The target, a gammaproteobacterial 6-phosphogluconate dehydrogenase: MIKTTDNIHFIGLGNMGFPMAGHLANAGFNVSVFNRTPSKSSNWLENFSGTALSTPTANIESSNVVILCVSKDEDVRELLTGDNGIIFKLSANTVIIDHSTTSAQLAIEMASAASEYGCFYVDAPVSGGQQGAINGQLSLMVGCPAEVFKQVQTATAPYTKAIVHMGPVGSGQKTKMVNQICVAGLIEALAEGLFFAEQAGLDTQKVMDVVSQGAASSWQLVNRHKTMIAGEYEHGFAVDLMQKDLAICLQEASELKIELPATRAVSGFYADLQANQLGHCDTSALLLRLQKRKSAG

The starting design, an 85-residue minibinder: SESEARLEMLEFERENLEINLEIYMELLEDKIEEFAEVLNSGDFSPASIKRMQKIIKNIEYLLDGMIEVIEDIEEVEEKMEEVQQ

Folding the sequences together gives this model.
Amino acid sequence: MIKTTDNIHFIGLGNMGFPMAGHLANAGFNVSVFNRTPSKSSNWLENFSGTALSTPTANIESSNVVILCVSKDEDVRELLTGDNGIIFKLSANTVIIDHSTTSAQLAIEMASAASEYGCFYVDAPVSGGQQGAINGQLSLMVGCPAEVFKQVQTATAPYTKAIVHMGPVGSGQKTKMVNQICVAGLIEALAEGLFFAEQAGLDTQKVMDVVSQGAASSWQLVNRHKTMIAGEYEHGFAVDLMQKDLAICLQEASELKIELPATRAVSGFYADLQANQLGHCDTSALLLRLQKRKSAG
Amino acid sequence: SESEARLEMLEFERENLEINLEIYMELLEDKIEEFAEVLNSGDFSPASIKRMQKIIKNIEYLLDGMIEVIEDIEEVEEKMEEVQQ
Repeated sequence: MIKTTDNIHFIGLGNMGFPMAGHLANAGFNVSVFNRTPSKSSNWLENFSGTALSTPTANIESSNVVILCVSKDEDVRELLTGDNGIIFKLSANTVIIDHSTTSAQLAIEMASAASEYGCFYVDAPVSGGQQGAINGQLSLMVGCPAEVFKQVQTATAPYTKAIVHMGPVGSGQKTKMVNQICVAGLIEALAEGLFFAEQAGLDTQKVMDVVSQGAASSWQLVNRHKTMIAGEYEHGFAVDLMQKDLAICLQEASELKIELPATRAVSGFYADLQANQLGHCDTSALLLRLQKRKSAG
Repeated sequence: SESEARLEMLEFERENLEINLEIYMELLEDKIEEFAEVLNSGDFSPASIKRMQKIIKNIEYLLDGMIEVIEDIEEVEEKMEEVQQ
């Protein structure tokens, strides 16, 4: 069983990983952190107890849990199986918990590679955004063998509100894809509804007050309509990040030989925002896209 | 039915929260044991006292987490009662 005296390697101190590793340190785990940008590790140590590593593999044989919070398939593959990959230095029975959003195929590849060294790879993508990470209230969708799930629960509890075992490795990533498909569709529908209300001369706040009381309500409507009406997009989940996730969704759909026409359309709308240097804006900037297209045309 | 589906979702949520509470209790037990080991060592140097202070901060963090989980469980149970009315 994992104990608070066990060593945890936490790799990736971006907007999500930084507070997540902090929660582990505050809960009393022995946390060693690594980030490609060393100043992130130095800044982390100003806020939390732990150790900053000069390489991702330093002293890694003494850890029985390795947590990854990085960006994409190639980052994970290089980190685990590249020339100086972590996997070659792990002790047997080490559990690798990967919070990155990647393809399901990457997760299956990494699990196969880890098993050759007697280790476990777990795909555990998260939802809840940066604020959820800061609050320690993330939701985890986990793909792993049943026998390691309790270790995942224990190691992630300090930053997790809900954790669900979705099935074998890859199932967590597929569940995240479903989440992103739904979120993207809901935000686009909201953007079109608000745009229509604007163009029809309606009081958009009154419209959203009424609509939010019924079946058209959603978390996205409730939590984004005021900032969308105000034209504020410097918050939340970036267009660049959603577009990466939708690309994964569309690639998986191609492998499954299914069509996701709404998702494909919304991915195109996000590409328009990226082409206009708005990739940093919240995903609700789909409304801004509609407003700018009308002004330009 | 919608009521039955809603109750199943709430029961699933409650079970998850109860497991989290058990995990917090295990982590708390680990830190209490660690504190006791330092206290029983007989080493009362400033470094040893600072280590005890750090363990107390960890214990406070874990207790805060447990309170939050318990409040979430209570909220779920209230929702379950409302559905069953």

Two binder helices met the site. The first ran from the target's Ala162–Val164 strand, past Gln153, Thr154 and Ala157, to the loops carrying Lys3, Thr4 and Phe29. The second lay against the target's His23, Asn26–Gly28, Gln137 and Pro158.

All structures and binding effects here were predicted, and none is an experimental finding. Each trial was made from the reference, the best design up to that point.

## Trial 1: Gly65

With arginine in place of Gly65, predicted binding was stronger than for the starting design. Glycine, on the binder's second helix, had made no steady contact. Arginine hydrogen-bonded to the backbone of target Gly136 and Pro158, probably helped by a long side chain whose donors suit exposed carbonyls. This became the reference.

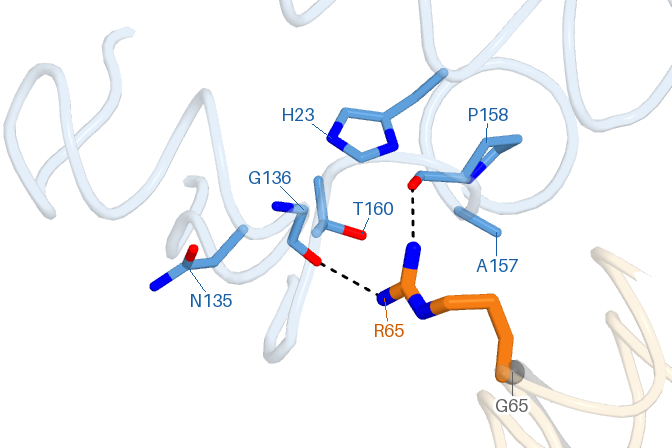
Arginine in place of Gly65 near target Gly136 and Pro158, with the old side chain gray, the new one orange and target residues blue. Dashes in these pictures mark polar contacts in a single prediction; the discussion ignores those that don't recur across predictions.

## Trial 2: Phe12 and Tyr24

Tyrosine in place of Phe12, with glutamine in place of Tyr24, was predicted to be affinity-neutral. Tyr12 only grazed target Val164, where phenylalanine had packed. Gln24 kept the hydrogen bond to target Ala157's backbone but left Pro158. New contacts elsewhere may have compensated, and the reference stood.

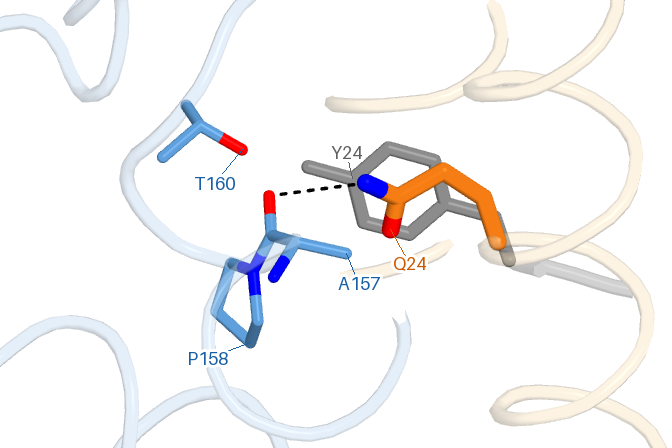
Glutamine in place of Tyr24, with target Ala157, Pro158 and Thr160.

## Trial 3: Leu27 and Asp30

The variant with phenylalanine in place of Leu27 and glutamate in place of Asp30 showed better predicted binding. Leucine, on the first helix, had touched target Thr4 and Phe29; the larger ring also reached Thr154 and Pro158. Glu30 kept aspartate's hydrogen bond to the backbone of target Thr4 and added one to its side chain. Either mutation could have helped, and both were carried forward.

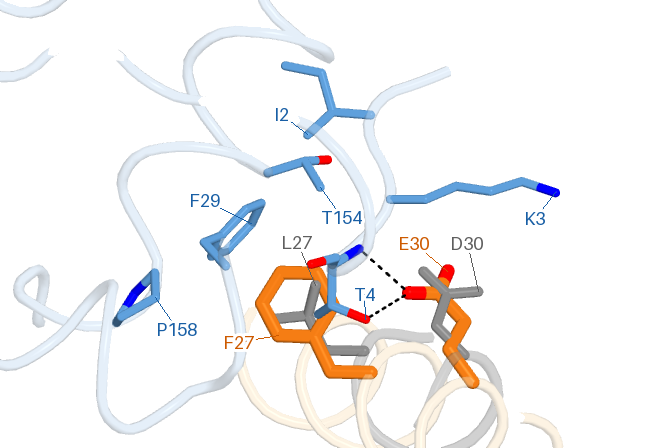
Phenylalanine in place of Leu27 and glutamate in place of Asp30, with target Thr4, Phe29, Thr154 and Pro158.

## Trial 4: Phe27 and Glu30

With arginine in place of Phe27 and glutamine in place of Glu30, the binder fell far short of the reference in predicted binding. Arg27 formed a salt bridge with target Asp6 but abandoned Thr4, Thr154 and Pro158. Gln30 also turned to target Asp6, leaving Lys3 and Thr4. The new polar contacts apparently could not replace the old fit.

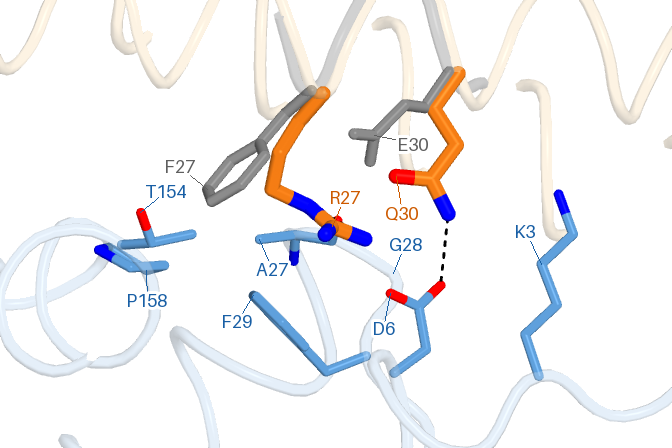
Arginine in place of Phe27 and glutamine in place of Glu30, with target Lys3, Asp6 and Phe29.

## Trial 5: Tyr24 and Phe27

Leucine in place of Tyr24, with arginine in place of Phe27, was expected to weaken the complex. Leu24 lost tyrosine's hold on target Ala157 and Pro158. Arg27 again traded much of the ring's packing for polar contacts, including the salt bridge to target Asp6. Neither mutation was kept.

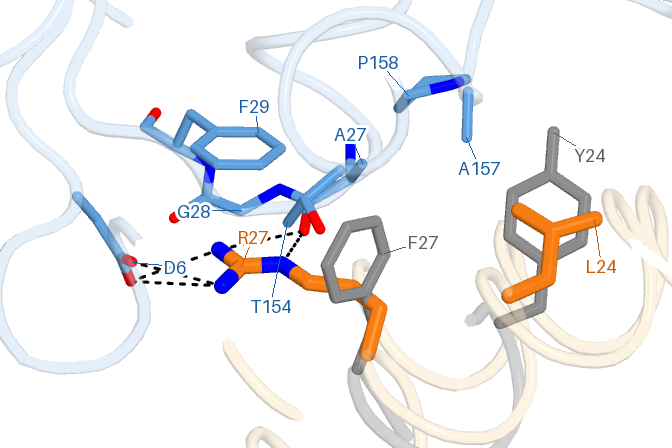
Arginine in place of Phe27 and leucine in place of Tyr24, with target Asp6, Phe29, Ala157 and Pro158.

## Trial 6: Asn58 and Arg65

With aspartate in place of Asn58 and glutamine in place of Arg65, modelled engagement of the target waned sharply. Asn58, on the second helix, had hydrogen-bonded to target Asn26's backbone and nestled against Ala27 and Gly28. Aspartate, lacking the amide donor, barely made contact. The shorter Gln65 lost all of arginine's backbone bonds, so both mutations were suspects.

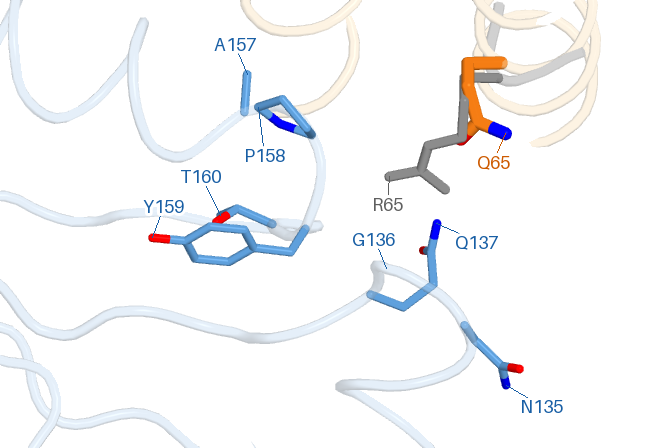
Glutamine in place of Arg65, with target Asn135, Gly136 and Pro158.

## Trial 7: Glu30 and Asn58

With asparagine in place of Glu30 and leucine in place of Asn58, predicted binding was far weaker than for the reference. Asn30 scarcely reached target Lys3 and Thr4. Leu58 rested on target Asn26 and Gly28, but its hydrocarbon side chain could not supply the hydrogen bond. Two polar anchors had gone at once.

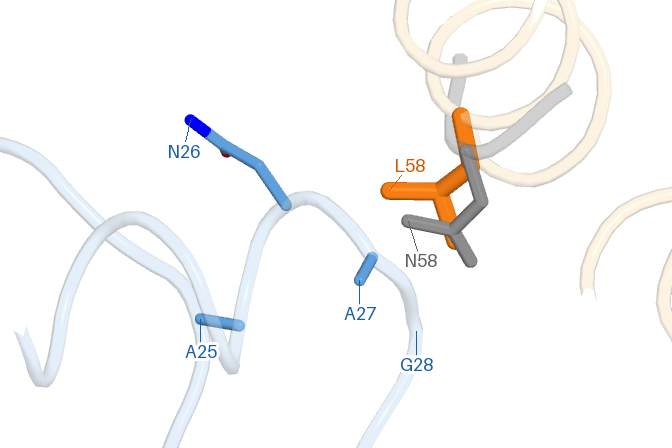
Leucine in place of Asn58, with target Asn26, Ala27 and Gly28.

## Trial 8: Glu30

Glutamine in place of Glu30, on its own, was classed as neutral for predicted affinity. It preserved the packing on target Lys3 and the hydrogen bonds to Thr4, suggesting that reach and hydrogen bonding mattered more than charge. This also pointed to Arg27 as the main problem in trial 4. The reference kept glutamate.

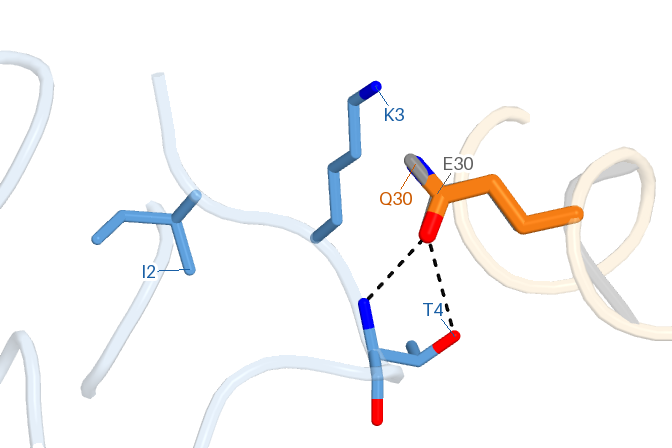
Glutamine in place of Glu30, with target Ile2, Lys3 and Thr4.

## Trial 9: Asn16 and Arg65

The variant with tyrosine in place of Asn16 and histidine in place of Arg65 showed poorer predicted binding. Tyr16 leaned on target Ile163 but gave up asparagine's hydrogen bond to that residue's backbone and its packing on Ala162. His65 found no steady contact, probably being too short to span the gap.

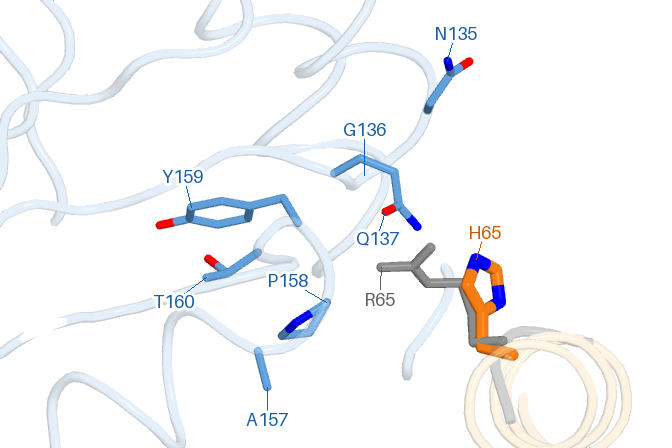
Histidine in place of Arg65, with target Asn135, Gly136 and Pro158.

## Trial 10: Phe27

With arginine in place of Phe27 as the only mutation, the binder was predicted to underperform the reference badly. Arginine bonded to the backbone of target Ala27 and Gly28 and still touched Phe29, but lost Thr4, Thr154 and Pro158. A flexible, charged chain seemed a poor filler for this largely nonpolar patch. The contacts did not explain why the drop had been milder in trial 5.

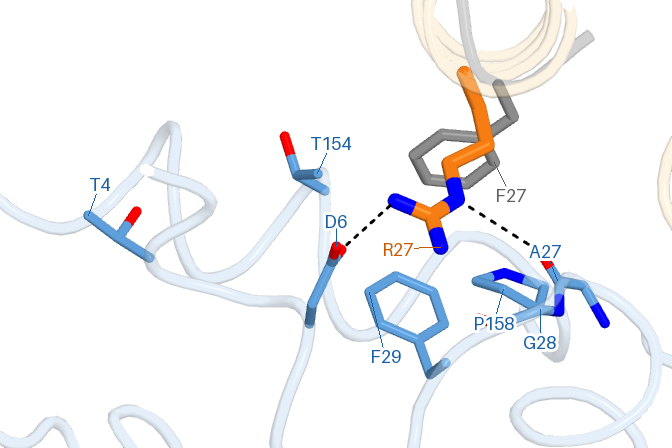
Arginine in place of Phe27, with target Thr4, Ala27, Gly28, Phe29, Thr154 and Pro158.

## Trial 11: Glu30 and Asn58

Arginine in place of Glu30, with lysine in place of Asn58, was expected to weaken the complex greatly. Arg30 still touched target Lys3 and Thr4, but lost the bond to Thr4's backbone and put a positive charge beside the lysine. Lys58 bonded to target Ala25's backbone, forfeiting asparagine's close fit against Asn26–Gly28.

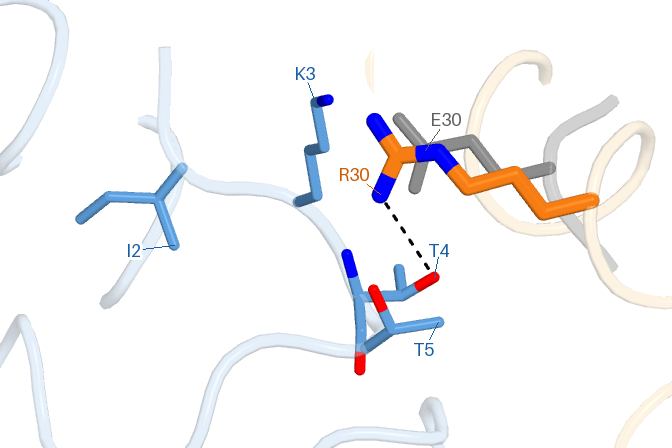
Arginine in place of Glu30, with target Lys3, Thr4 and Thr5.

## Trial 12: Phe27 and Asp72

With tryptophan in place of Phe27 and glutamine in place of Asp72, modelled engagement stayed about the same. Tryptophan preserved phenylalanine's packing and added a hydrogen bond to target Ile2's backbone, so the patch seemed to accept a larger ring. Gln72 exchanged a salt bridge with target Lys161 for a hydrogen bond to Gln137. The reference was unchanged.

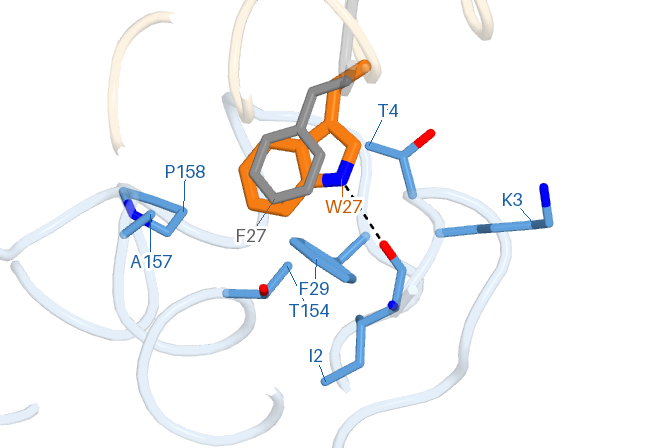
Tryptophan in place of Phe27, with target Ile2, Thr4, Phe29, Thr154 and Pro158.

## Trial 13: Glu30 and Asn58

With methionine in place of Glu30 and arginine in place of Asn58, computed binding was much weaker than for the reference. Met30 packed on target Lys3 but made no hydrogen bonds to Thr4. Arg58 touched only target Gly28, and binder Lys31 lost its hold on that glycine, perhaps displaced by the bulkier side chain.

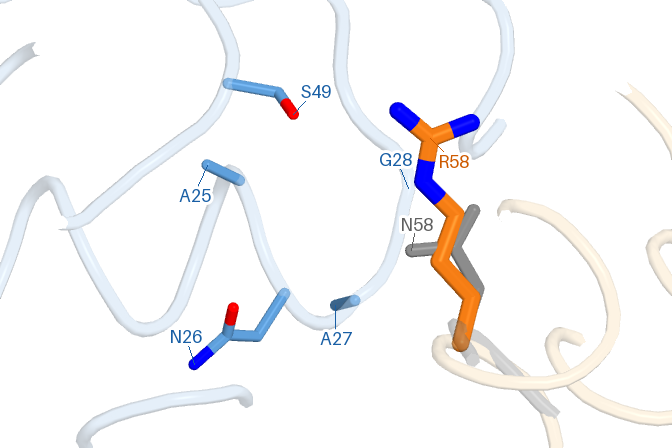
Arginine in place of Asn58, with target Asn26, Ala27 and Gly28.

## Trial 14: Asn58 and Arg65

Leucine in place of Asn58, with glutamine in place of Arg65, was predicted to be strongly affinity-reducing. Leu58 retained only a contact with target Gly28, and Gln65 had no steady partner. Both positions had lost their hydrogen bonds to the target's backbone, a likely cause, though their shares could not be separated.

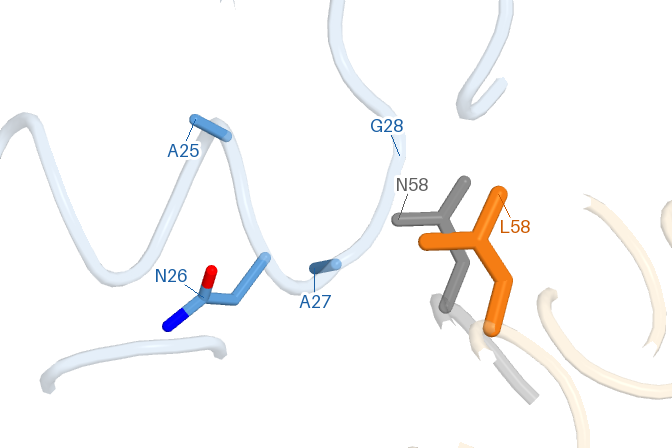
Leucine in place of Asn58, with target Ala25, Asn26, Ala27 and Gly28.

## Trial 15: Glu37

The variant with arginine in place of Glu37 showed essentially unchanged predicted binding. Neither side chain made steady contact with the target from this spot on the first helix, which probably explains why reversing the charge mattered so little. Glutamate stayed.

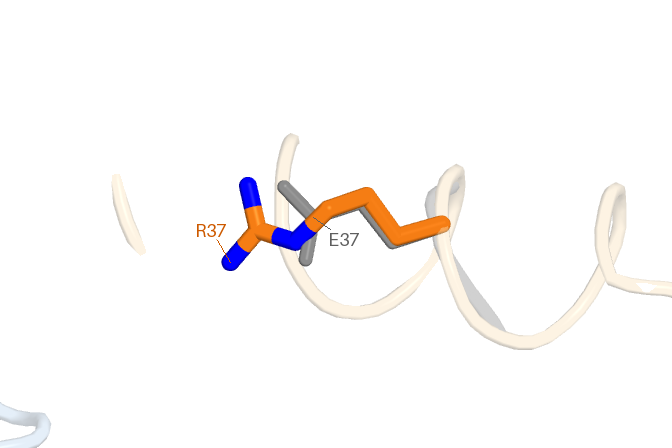
Arginine in place of Glu37, with no target residue close enough to be drawn.

## Trial 16: Asn16 and Val69

With glutamine in place of Asn16 and threonine in place of Val69, the binder was predicted to outperform the reference. Gln16 packed on target Ala162 and bonded to Ile163's backbone, just as asparagine had. Neither valine nor threonine at binder position 69 made steady contact. The contacts did not explain the gain, and both mutations entered the reference.

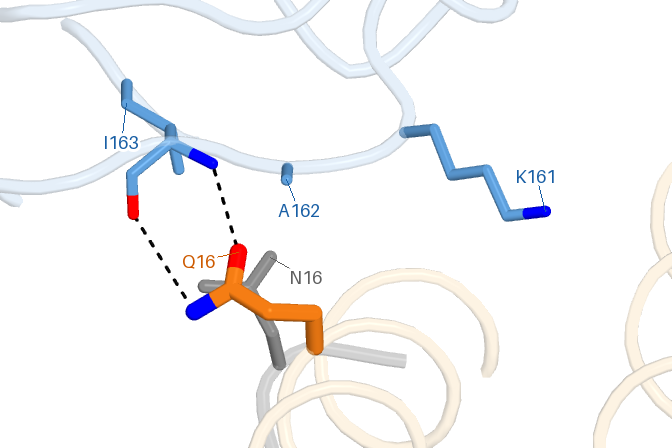
Glutamine in place of Asn16, with target Lys161, Ala162 and Ile163.

## Trial 17: Arg65 and Asp72

Lysine in place of Arg65, with glutamate in place of Asp72, was expected to leave the complex about as strong. Lysine, also long and positive, reproduced arginine's bonds to the backbone of target Gly136 and Pro158. Glu72 hydrogen-bonded to target Gln137, which aspartate had only brushed, with no evident net benefit. Neither was adopted.

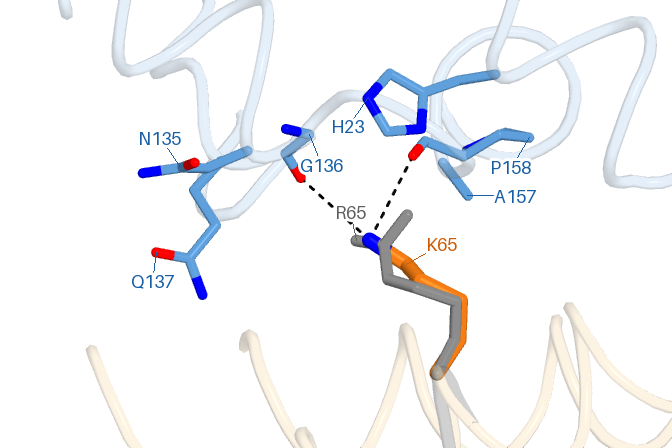
Lysine in place of Arg65, with target Gly136, Gln137 and Pro158.

## What the target wants

The best design came from trial 16 and carried Gln16, Phe27, Glu30, Arg65 and Thr69. It had a confidently modelled interface and far better predicted binding than the start.

Its sequence: SESEARLEMLEFEREQLEINLEIYMEFLEEKIEEFAEVLNSGDFSPASIKRMQKIIKNIEYLLDRMIETIEDIEEVEEKMEEVQQ

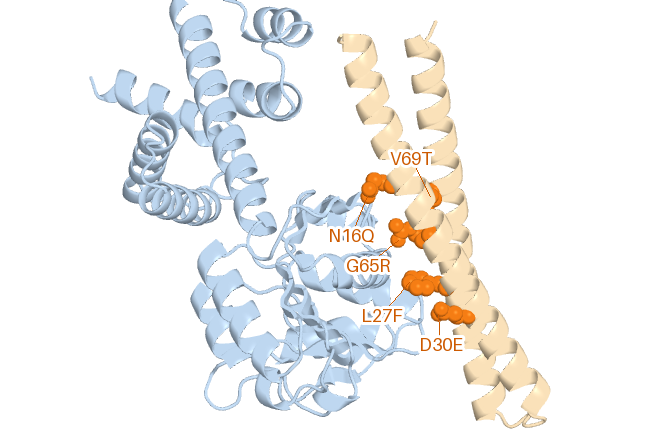
The final complex, with the target pale blue, the binder pale orange and side chains that differ from the start as orange spheres.

On the binder's first helix, the predictions favored an aromatic ring at 27, phenylalanine or tryptophan, packed among target Thr4, Phe29, Thr154 and Pro158. They favored glutamate or glutamine at 30 to hydrogen-bond with target Thr4, and an amide at 16 for the backbone of target Ile163.

On the second helix, they favored arginine or lysine at 65, reaching the backbone of target Gly136 and Pro158, and asparagine at 58 against target Asn26–Gly28. Every variant that replaced Asn58 fared far worse, although each carried a second mutation. Binder Ile23, Lys31 and Tyr61 also sat in the interface but were never varied, while positions 37 and 72 appeared tolerant.

The predictions argued against arginine at 27, even when it gained a salt bridge, and, less directly, against shorter side chains at 65 or giving up hydrogen bonds to the target's backbone at 16, 30 and 58.